Biochemist: The target is a MuDRA-like transposase from Cucumis melo var. makuwa, possibly a single domain of it: MAHVRMLVRYGGAWDDGRRKYEGGVLKGIVVPKEITHKDLQYELYDLAEVDPTKFDIKIRCIYEIKGEKEAPPFELSNDHDLKFYILSENPLEVPLYYHLSLQATEA

The starting binder is a nanobody, numbered sequentially along its chain: QVQLQQSGGGLVQAGGSLRLSCAASGRTDSIRMTGWFRQAPGKEREFVGGIYWSSGATTYADSVRGRFTISRDDAKATVYLQMNSLKPEDTAVYYCATKKSALAIFSPEDFDIWGQGTQVTVSS

Here is the predicted structure of the unmutated complex.
Amino acid sequence: MAHVRMLVRYGGAWDDGRRKYEGGVLKGIVVPKEITHKDLQYELYDLAEVDPTKFDIKIRCIYEIKGEKEAPPFELSNDHDLKFYILSENPLEVPLYYHLSLQATEA
Amino acid sequence: QVQLQQSGGGLVQAGGSLRLSCAASGRTDSIRMTGWFRQAPGKEREFVGGIYWSSGATTYADSVRGRFTISRDDAKATVYLQMNSLKPEDTAVYYCATKKSALAIFSPEDFDIWGQGTQVTVSS
């Protein structure tokens, strides 16, 4: 009740039509329902074994939207987006996909 | 590095109350959660409850839910364990510990830095 299970995917790629996510890693995590976006980012960096001071992260999911055959990705950019995701009826049926990219100002 | 200093504890009669403190110092910006553990003689260290630093959310072991309350004073980087309606079976050494992860895993092995321990004795 106080915690939520999430499926997270990283290190793969979408095909051209976004029909299929290929490759990469799939992990399950358990976190408090009140987890902040910042704390979630740190967990995702940890899973991928990358330095958060050197990489940027983008977190996305795909919600099913009635009447739309190919819903666009929803980016989780802040605490509100994350809370919206956590309050959804079936988080385990809506995996989080995240992408790590090297920061432009690398020293 | 993070250092944890505990205070409080002591001897109390059943039904009484005690408040434990766990003051963090050093590089506290990496702390994600403070947990409270207890260890009775001849037993393993067991999770009592904890508080997530960013959200303030708390979680408790079933044996203490409703009797113990965990809170945090952000300005002092201090976490408190308020123990009410104490029972003889609550007698133990109580430890606070911190970890850098917000994952809901509460084994002692998942916590990085530990306080020195505080004896709590509840007499009948």
């Amino acid at each position: 009740m106080a915690h939520v299970r999430m499926l997270v995917r990283y290190g793969g790629a979408w095909d051209d039509g976004r029909r299929k996510y290929e490759g990469g890693v799939l992990k399950g995590i358990v976190v408090p329902k009140e987890i902040t976006h910042k704390d979630l980012q740190y967990e995702l960096y940890d899973l991928a074994e990358v330095d958060p001071t050197k990489f940027d992260i983008k977190i996305r999911c795909i919600y099913e939207i009635k009447g739309e055959k190919e819903a666009p990705p929803f980016e989780l950019s802040n605490d509100h987006d994350l809370k919206f995701y956590i309050l959804s009826e079936n988080p385990l049926e809506v995996p989080l996909y995240y992408h790590l990219s090297l920061q432009a100002t690398e020293a | 590095q993070v250092q944890l200093q505990q205070s409080g504890g002591g001897l109390v009669q059943a039904g009484g109350s005690l408040r434990l403190s766990c003051a963090a110092s050093g590089r506290t910006d990496s702390i994600r959660m403070t947990g409270w553990f207890r260890q009775a003689p001849g037993k393993e260290r067991e999770f009592v409850g904890g508080i997530y630093w960013s959200s303030g959310a708390t979680t408790y072991a079933d044996s203490v839910r409703g009797r113990f309350t965990i809170s945090r004073d952000d300005a002092k980087a201090t976490v408190y364990l308020q123990m009410n309606s104490l029972k003889p079976e609550d007698t133990a050494v109580y430890y606070c510990a911190t970890k850098k992860s917000a994952l809901a895993i509460f084994s002692p092995e998942d916590f990085d830095i530990w306080g020195q321990g505080t004896q709590v004795t509840v007499s009948s």

Where do they meet?

Structural biologist: The site spans the target's strand residues His3 and Gly28 to Pro32, the loop from Glu34 to Thr36, and the helical acids Asp39 and Glu43. The nanobody's CDR2 lies along that loop, its CDR3 reaches the strands and Glu43, and Arg32 of CDR1 forms a salt bridge with Asp39. All structures and effects here are computed predictions, untested by experiment.

Biochemist: What does Ser55→His do in the binder's CDR2?

Structural biologist: It is predicted to impair binding severely. Serine rests against target Glu34, whereas the mutant has no reliable placement. An imidazole ring may be too bulky there.

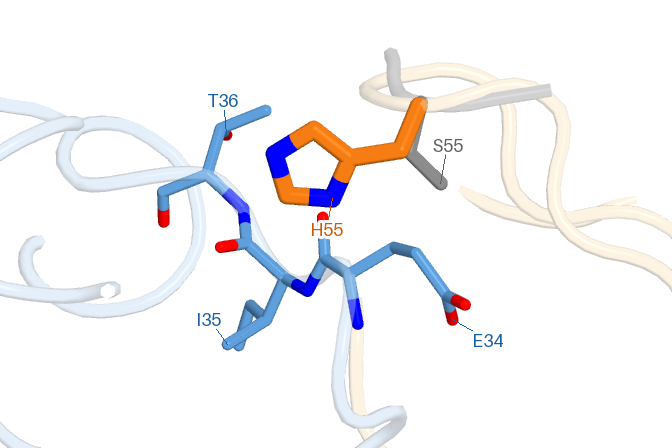
Ser55→His overlaid on the parent pose near target Glu34, Ile35 and Thr36, with the old side chain gray, the new one orange and target residues blue. Here and below, any dashes link polar atoms that lie close in one sampled model; the text follows the consensus of the predictions, so the two can differ.

Biochemist: And Ser101→Lys, in CDR3?

Structural biologist: That mutant is predicted to bind far more weakly. Serine hydrogen-bonds to target Glu43, and with lysine no convincing complex emerges. The charges are complementary, but lysine is perhaps too long for a spot that suits a short hydroxyl.

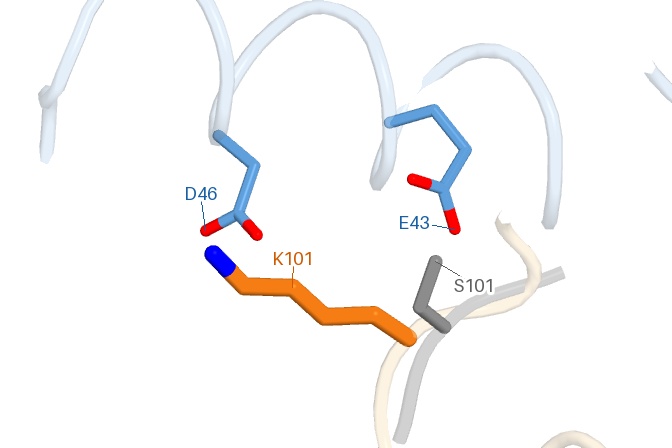
Ser101→Lys overlaid on the parent pose, with target Glu43 and Asp46.

Biochemist: What about Leu103→Tyr?

Structural biologist: Much worse binding is predicted. Leucine nestles against target Ile29 and Glu43. The mutant's position is uncertain, possibly because a rigid, longer ring cannot occupy the same space.

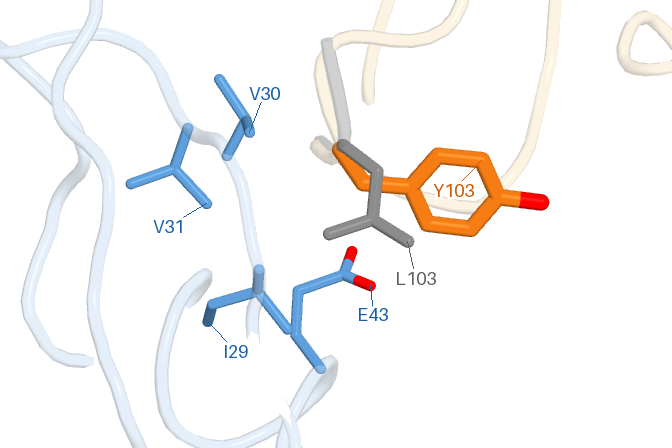
Leu103→Tyr overlaid on the parent pose, with target Ile29, Val30, Val31 and Glu43.

Biochemist: How does Ser54→Val fare?

Structural biologist: It is predicted to bind far worse. Serine touches target Thr36 and hydrogen-bonds to Asp39. Valine has no hydroxyl to offer the carboxylate, which may be why no dependable binding mode appears.

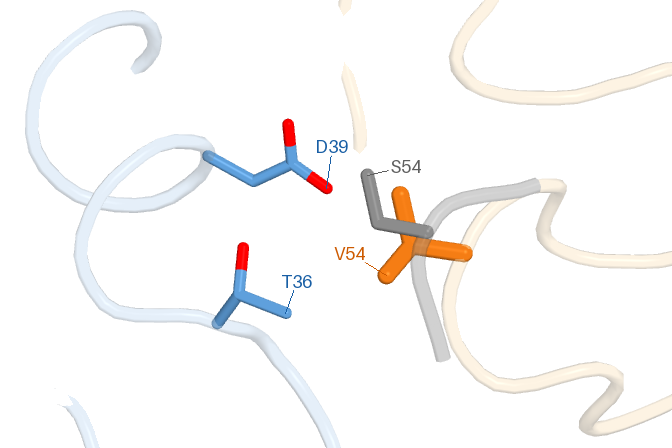
Ser54→Val beside target Thr36 and Asp39.

Biochemist: And Ala104→His?

Structural biologist: This substitution is predicted to impair binding greatly. Alanine sits against target His3 and Val30, and its backbone hydrogen-bonds to that of Val30. The mutant cannot be placed with confidence, and I suspect such close backbone pairing leaves little room for a ring.

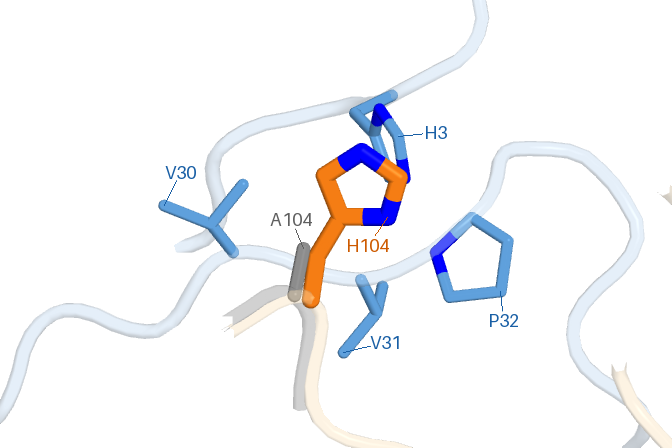
Ala104→His overlaid on the parent pose, with target His3, Val30, Val31 and Pro32.

Biochemist: What happens with Phe106→Thr?

Structural biologist: The prediction is much weaker binding. Phenylalanine leans on target His3, while the mutant lacks a well-defined arrangement. Threonine probably cannot replace the ring's broad surface.

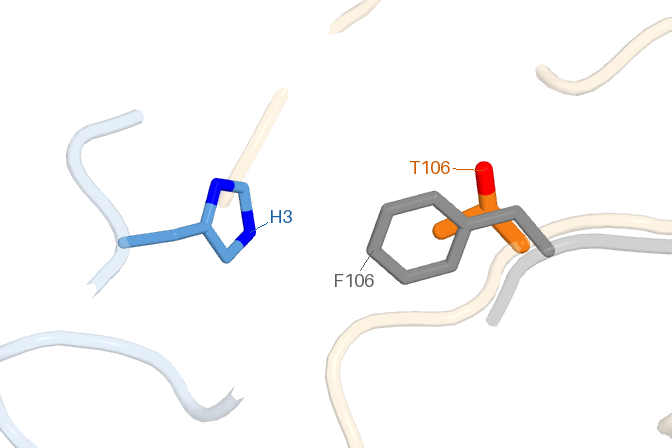
Phe106→Thr beside target His3.

Biochemist: What of Ser101→Asp?

Structural biologist: It is predicted to bind much more weakly, with no trustworthy pose. Aspartate would replace serine's hydrogen bond to target Glu43 with a like charge. Since lysine also fares badly, small size and hydrogen-bond geometry may matter more than charge alone.

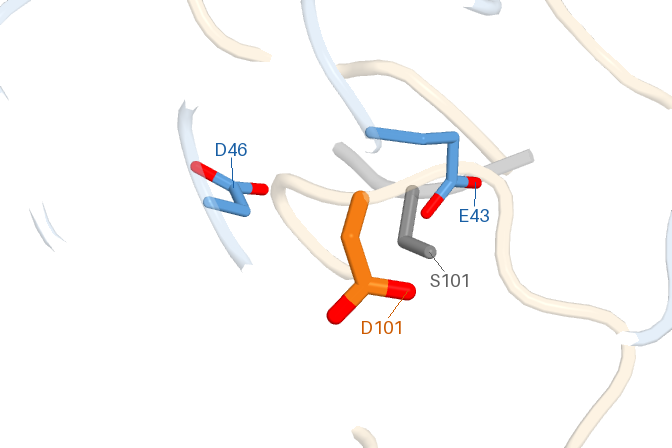
Ser101→Asp near target Glu43 and Asp46.

Biochemist: And Tyr52→Asn, in CDR2?

Structural biologist: Binding is predicted to be heavily impaired. Tyrosine hydrogen-bonds to target His3 and covers Pro32, and the shorter asparagine plausibly cannot span that distance. The mutant has no settled placement, and the parent sequence is still the starting one.

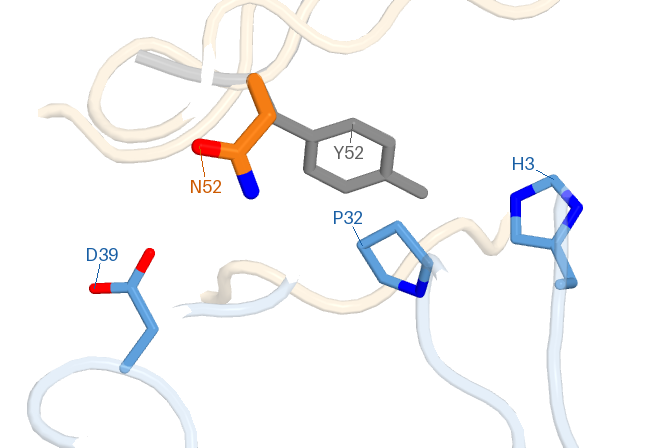
Tyr52→Asn overlaid on the parent pose, with target His3, Pro32 and Asp39.

Biochemist: What does Phe106→Tyr do?

Structural biologist: It is predicted to improve binding, and this mutant becomes the parent sequence. Tyrosine keeps the aromatic ring and now hydrogen-bonds to target His3. Meanwhile, binder Tyr52 gives up its own bond to His3, binder Tyr52 and Thr59 meet target Met1, and binder Ala102 touches target Asp39. The added hydroxyl likely suits the imidazole, though these rearrangements may contribute.

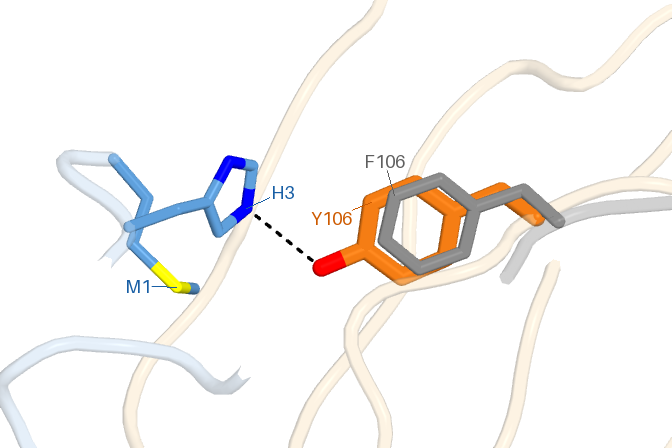
Phe106→Tyr with target Met1 and His3.

Biochemist: How about Ala102→Tyr on that background?

Structural biologist: This mutant is predicted to bind far worse. Alanine contacts target Asp39 while its backbone hydrogen-bonds to Glu43. With tyrosine the complex is poorly defined, suggesting that the ring crowds the helix.

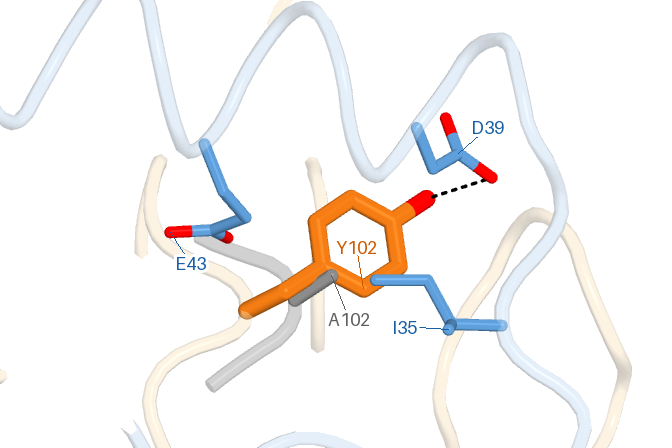
Ala102→Tyr near target Ile35, Asp39 and Glu43.

Biochemist: And Ala102→Gly?

Structural biologist: That is also predicted to impair binding sharply, leaving no reliable pose. Glycine could still make the backbone bond to target Glu43, but it removes the methyl group and may loosen the loop. Alanine seems to balance compactness with restraint.

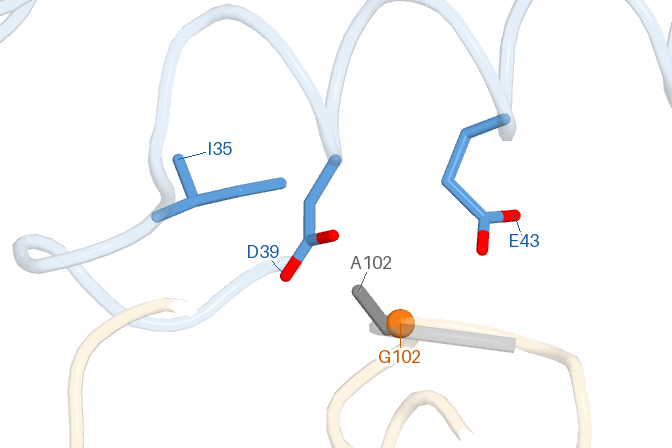
Ala102→Gly overlaid on the parent pose, with target Ile35, Asp39 and Glu43.

Biochemist: What about Ile105→Tyr?

Structural biologist: The mutant is predicted to bind more tightly, so Tyr105 joins Tyr106 in the parent sequence. Isoleucine makes no persistent contact, whereas tyrosine lies against target Val30 and hydrogen-bonds to its backbone. An exposed strand offers both nonpolar surface and polar backbone groups, which plausibly suits tyrosine.

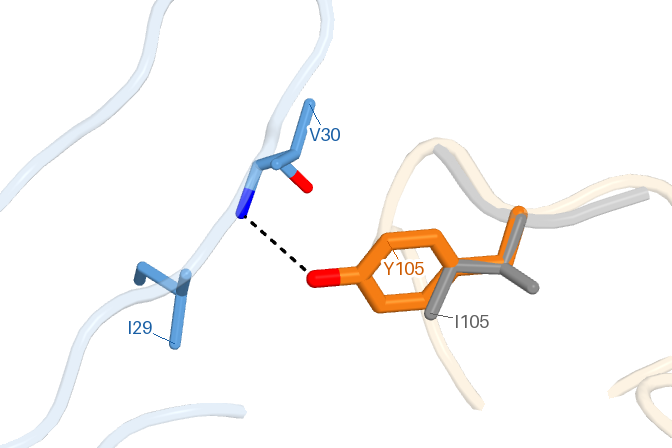
Ile105→Tyr beside target Ile29 and Val30.

Biochemist: And Met33→Ile, in CDR1?

Structural biologist: It is predicted to bind better, and the substitution is carried forward. Neither side chain steadily touches the target, so direct contacts don't explain it. However, binder Tyr52 now meets target Ile35 and hydrogen-bonds to Asp39 and the Thr36 backbone, while binder Ala57 and Ala102 lose touch with target Glu34 and Asp39, respectively. The branched isoleucine may act indirectly by repositioning Tyr52.

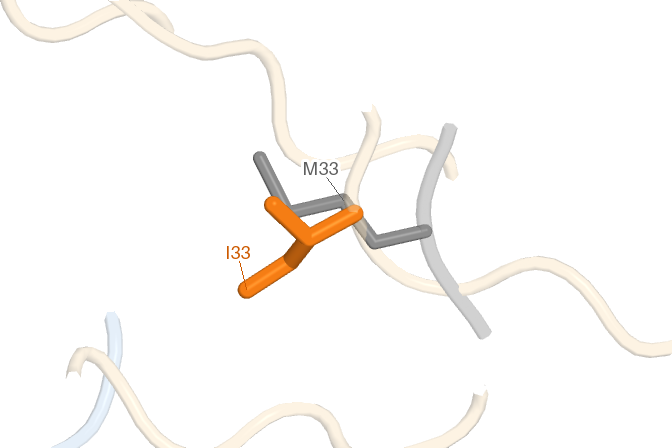
Met33→Ile, with no target residue near enough to be drawn.

Biochemist: How does Tyr52→Trp fare?

Structural biologist: It is predicted to bind far more weakly than the parent sequence. Tryptophan still touches target Pro32 but loses the contacts with Ile35 and Asp39, and the hydrogen bonds to Asp39 and the Thr36 backbone. Binder Ser55 also loses a hydrogen bond to target Glu34. Binder Ala57 and Ala102 regain their earlier contacts, apparently without compensating.

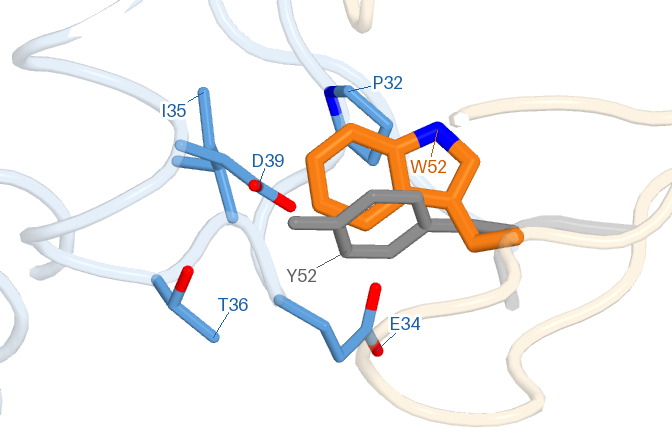
Tyr52→Trp with target Pro32, Glu34, Ile35, Thr36 and Asp39.

Biochemist: And Tyr52→Phe?

Structural biologist: Much worse binding is predicted here too. Phenylalanine rests against target Met1 and Pro32, without tyrosine's links to Ile35, Thr36 and Asp39. Binder Ser55 lets go of target Glu34 and binder Tyr106 loses its packing against His3, although binder Ala102 recovers Asp39. Only the hydroxyl is removed, so it probably anchors this region, and asparagine and tryptophan lack it as well.

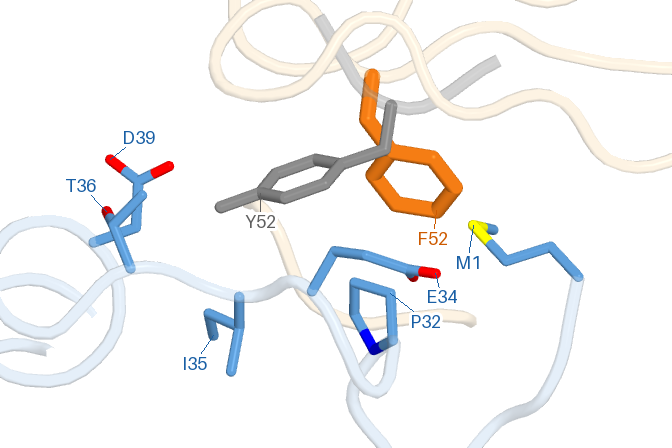
Tyr52→Phe with target Met1, Pro32, Glu34, Ile35, Thr36 and Asp39.

Biochemist: What does Tyr105→Ile do?

Structural biologist: This reversion is predicted to impair binding strongly. The contact with target Val30 and the hydrogen bond to its backbone disappear, and isoleucine again finds no lasting partner. That supports a contribution from Tyr105 with Ile33 present too.

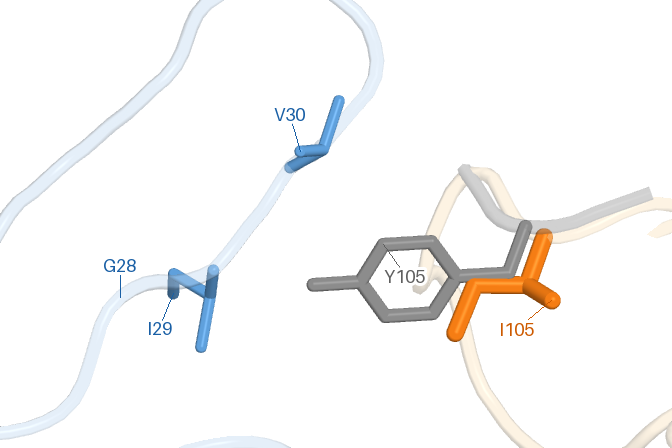
Tyr105→Ile near target Gly28, Ile29 and Val30.

Biochemist: Which design comes out best overall?

Structural biologist: Met33→Ile/Ile105→Tyr/Phe106→Tyr, which has a confidently modelled interface and is predicted to bind far better than the starting nanobody: QVQLQQSGGGLVQAGGSLRLSCAASGRTDSIRITGWFRQAPGKEREFVGGIYWSSGATTYADSVRGRFTISRDDAKATVYLQMNSLKPEDTAVYYCATKKSALAYYSPEDFDIWGQGTQVTVSS

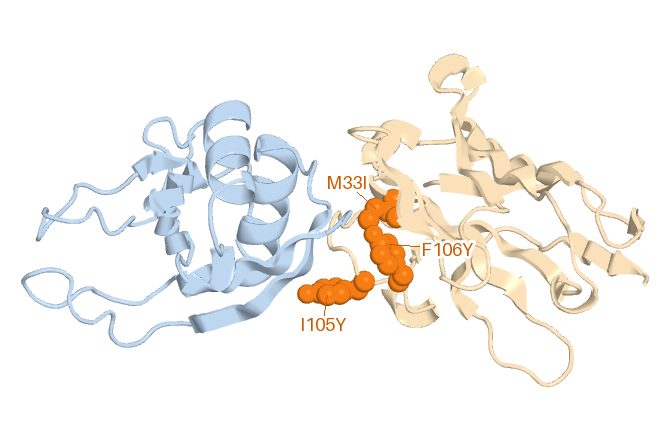
The whole final complex, with the target pale blue, the binder pale orange and the Met33→Ile/Ile105→Tyr/Phe106→Tyr side chains as orange spheres.

Biochemist: So what does this target want from a binder?

Structural biologist: The predictions favor tyrosines that combine packing with hydrogen bonding: binder Tyr52 among target Pro32, Ile35, Thr36 and Asp39, Tyr105 at target Val30, and Tyr106 at target His3. Isoleucine at binder position 33 appears to help indirectly.

They also favor small hydroxyl side chains facing the acids, with binder Ser54, Ser55 and Ser101 bonding to target Asp39, Glu34 and Glu43, respectively, alongside the salt bridge from binder Arg32. Where the binder's backbone bonds to the target, Ala102 and Ala104 suit the close approach, and Leu103 between them supplies an aliphatic surface for target Ile29.

They argue against aromatic rings at binder positions 55 and 102 to 104, glycine at 102, lysine or aspartate at 101, removing the hydroxyl at 52 or 54, and giving up the ring at 105 or 106.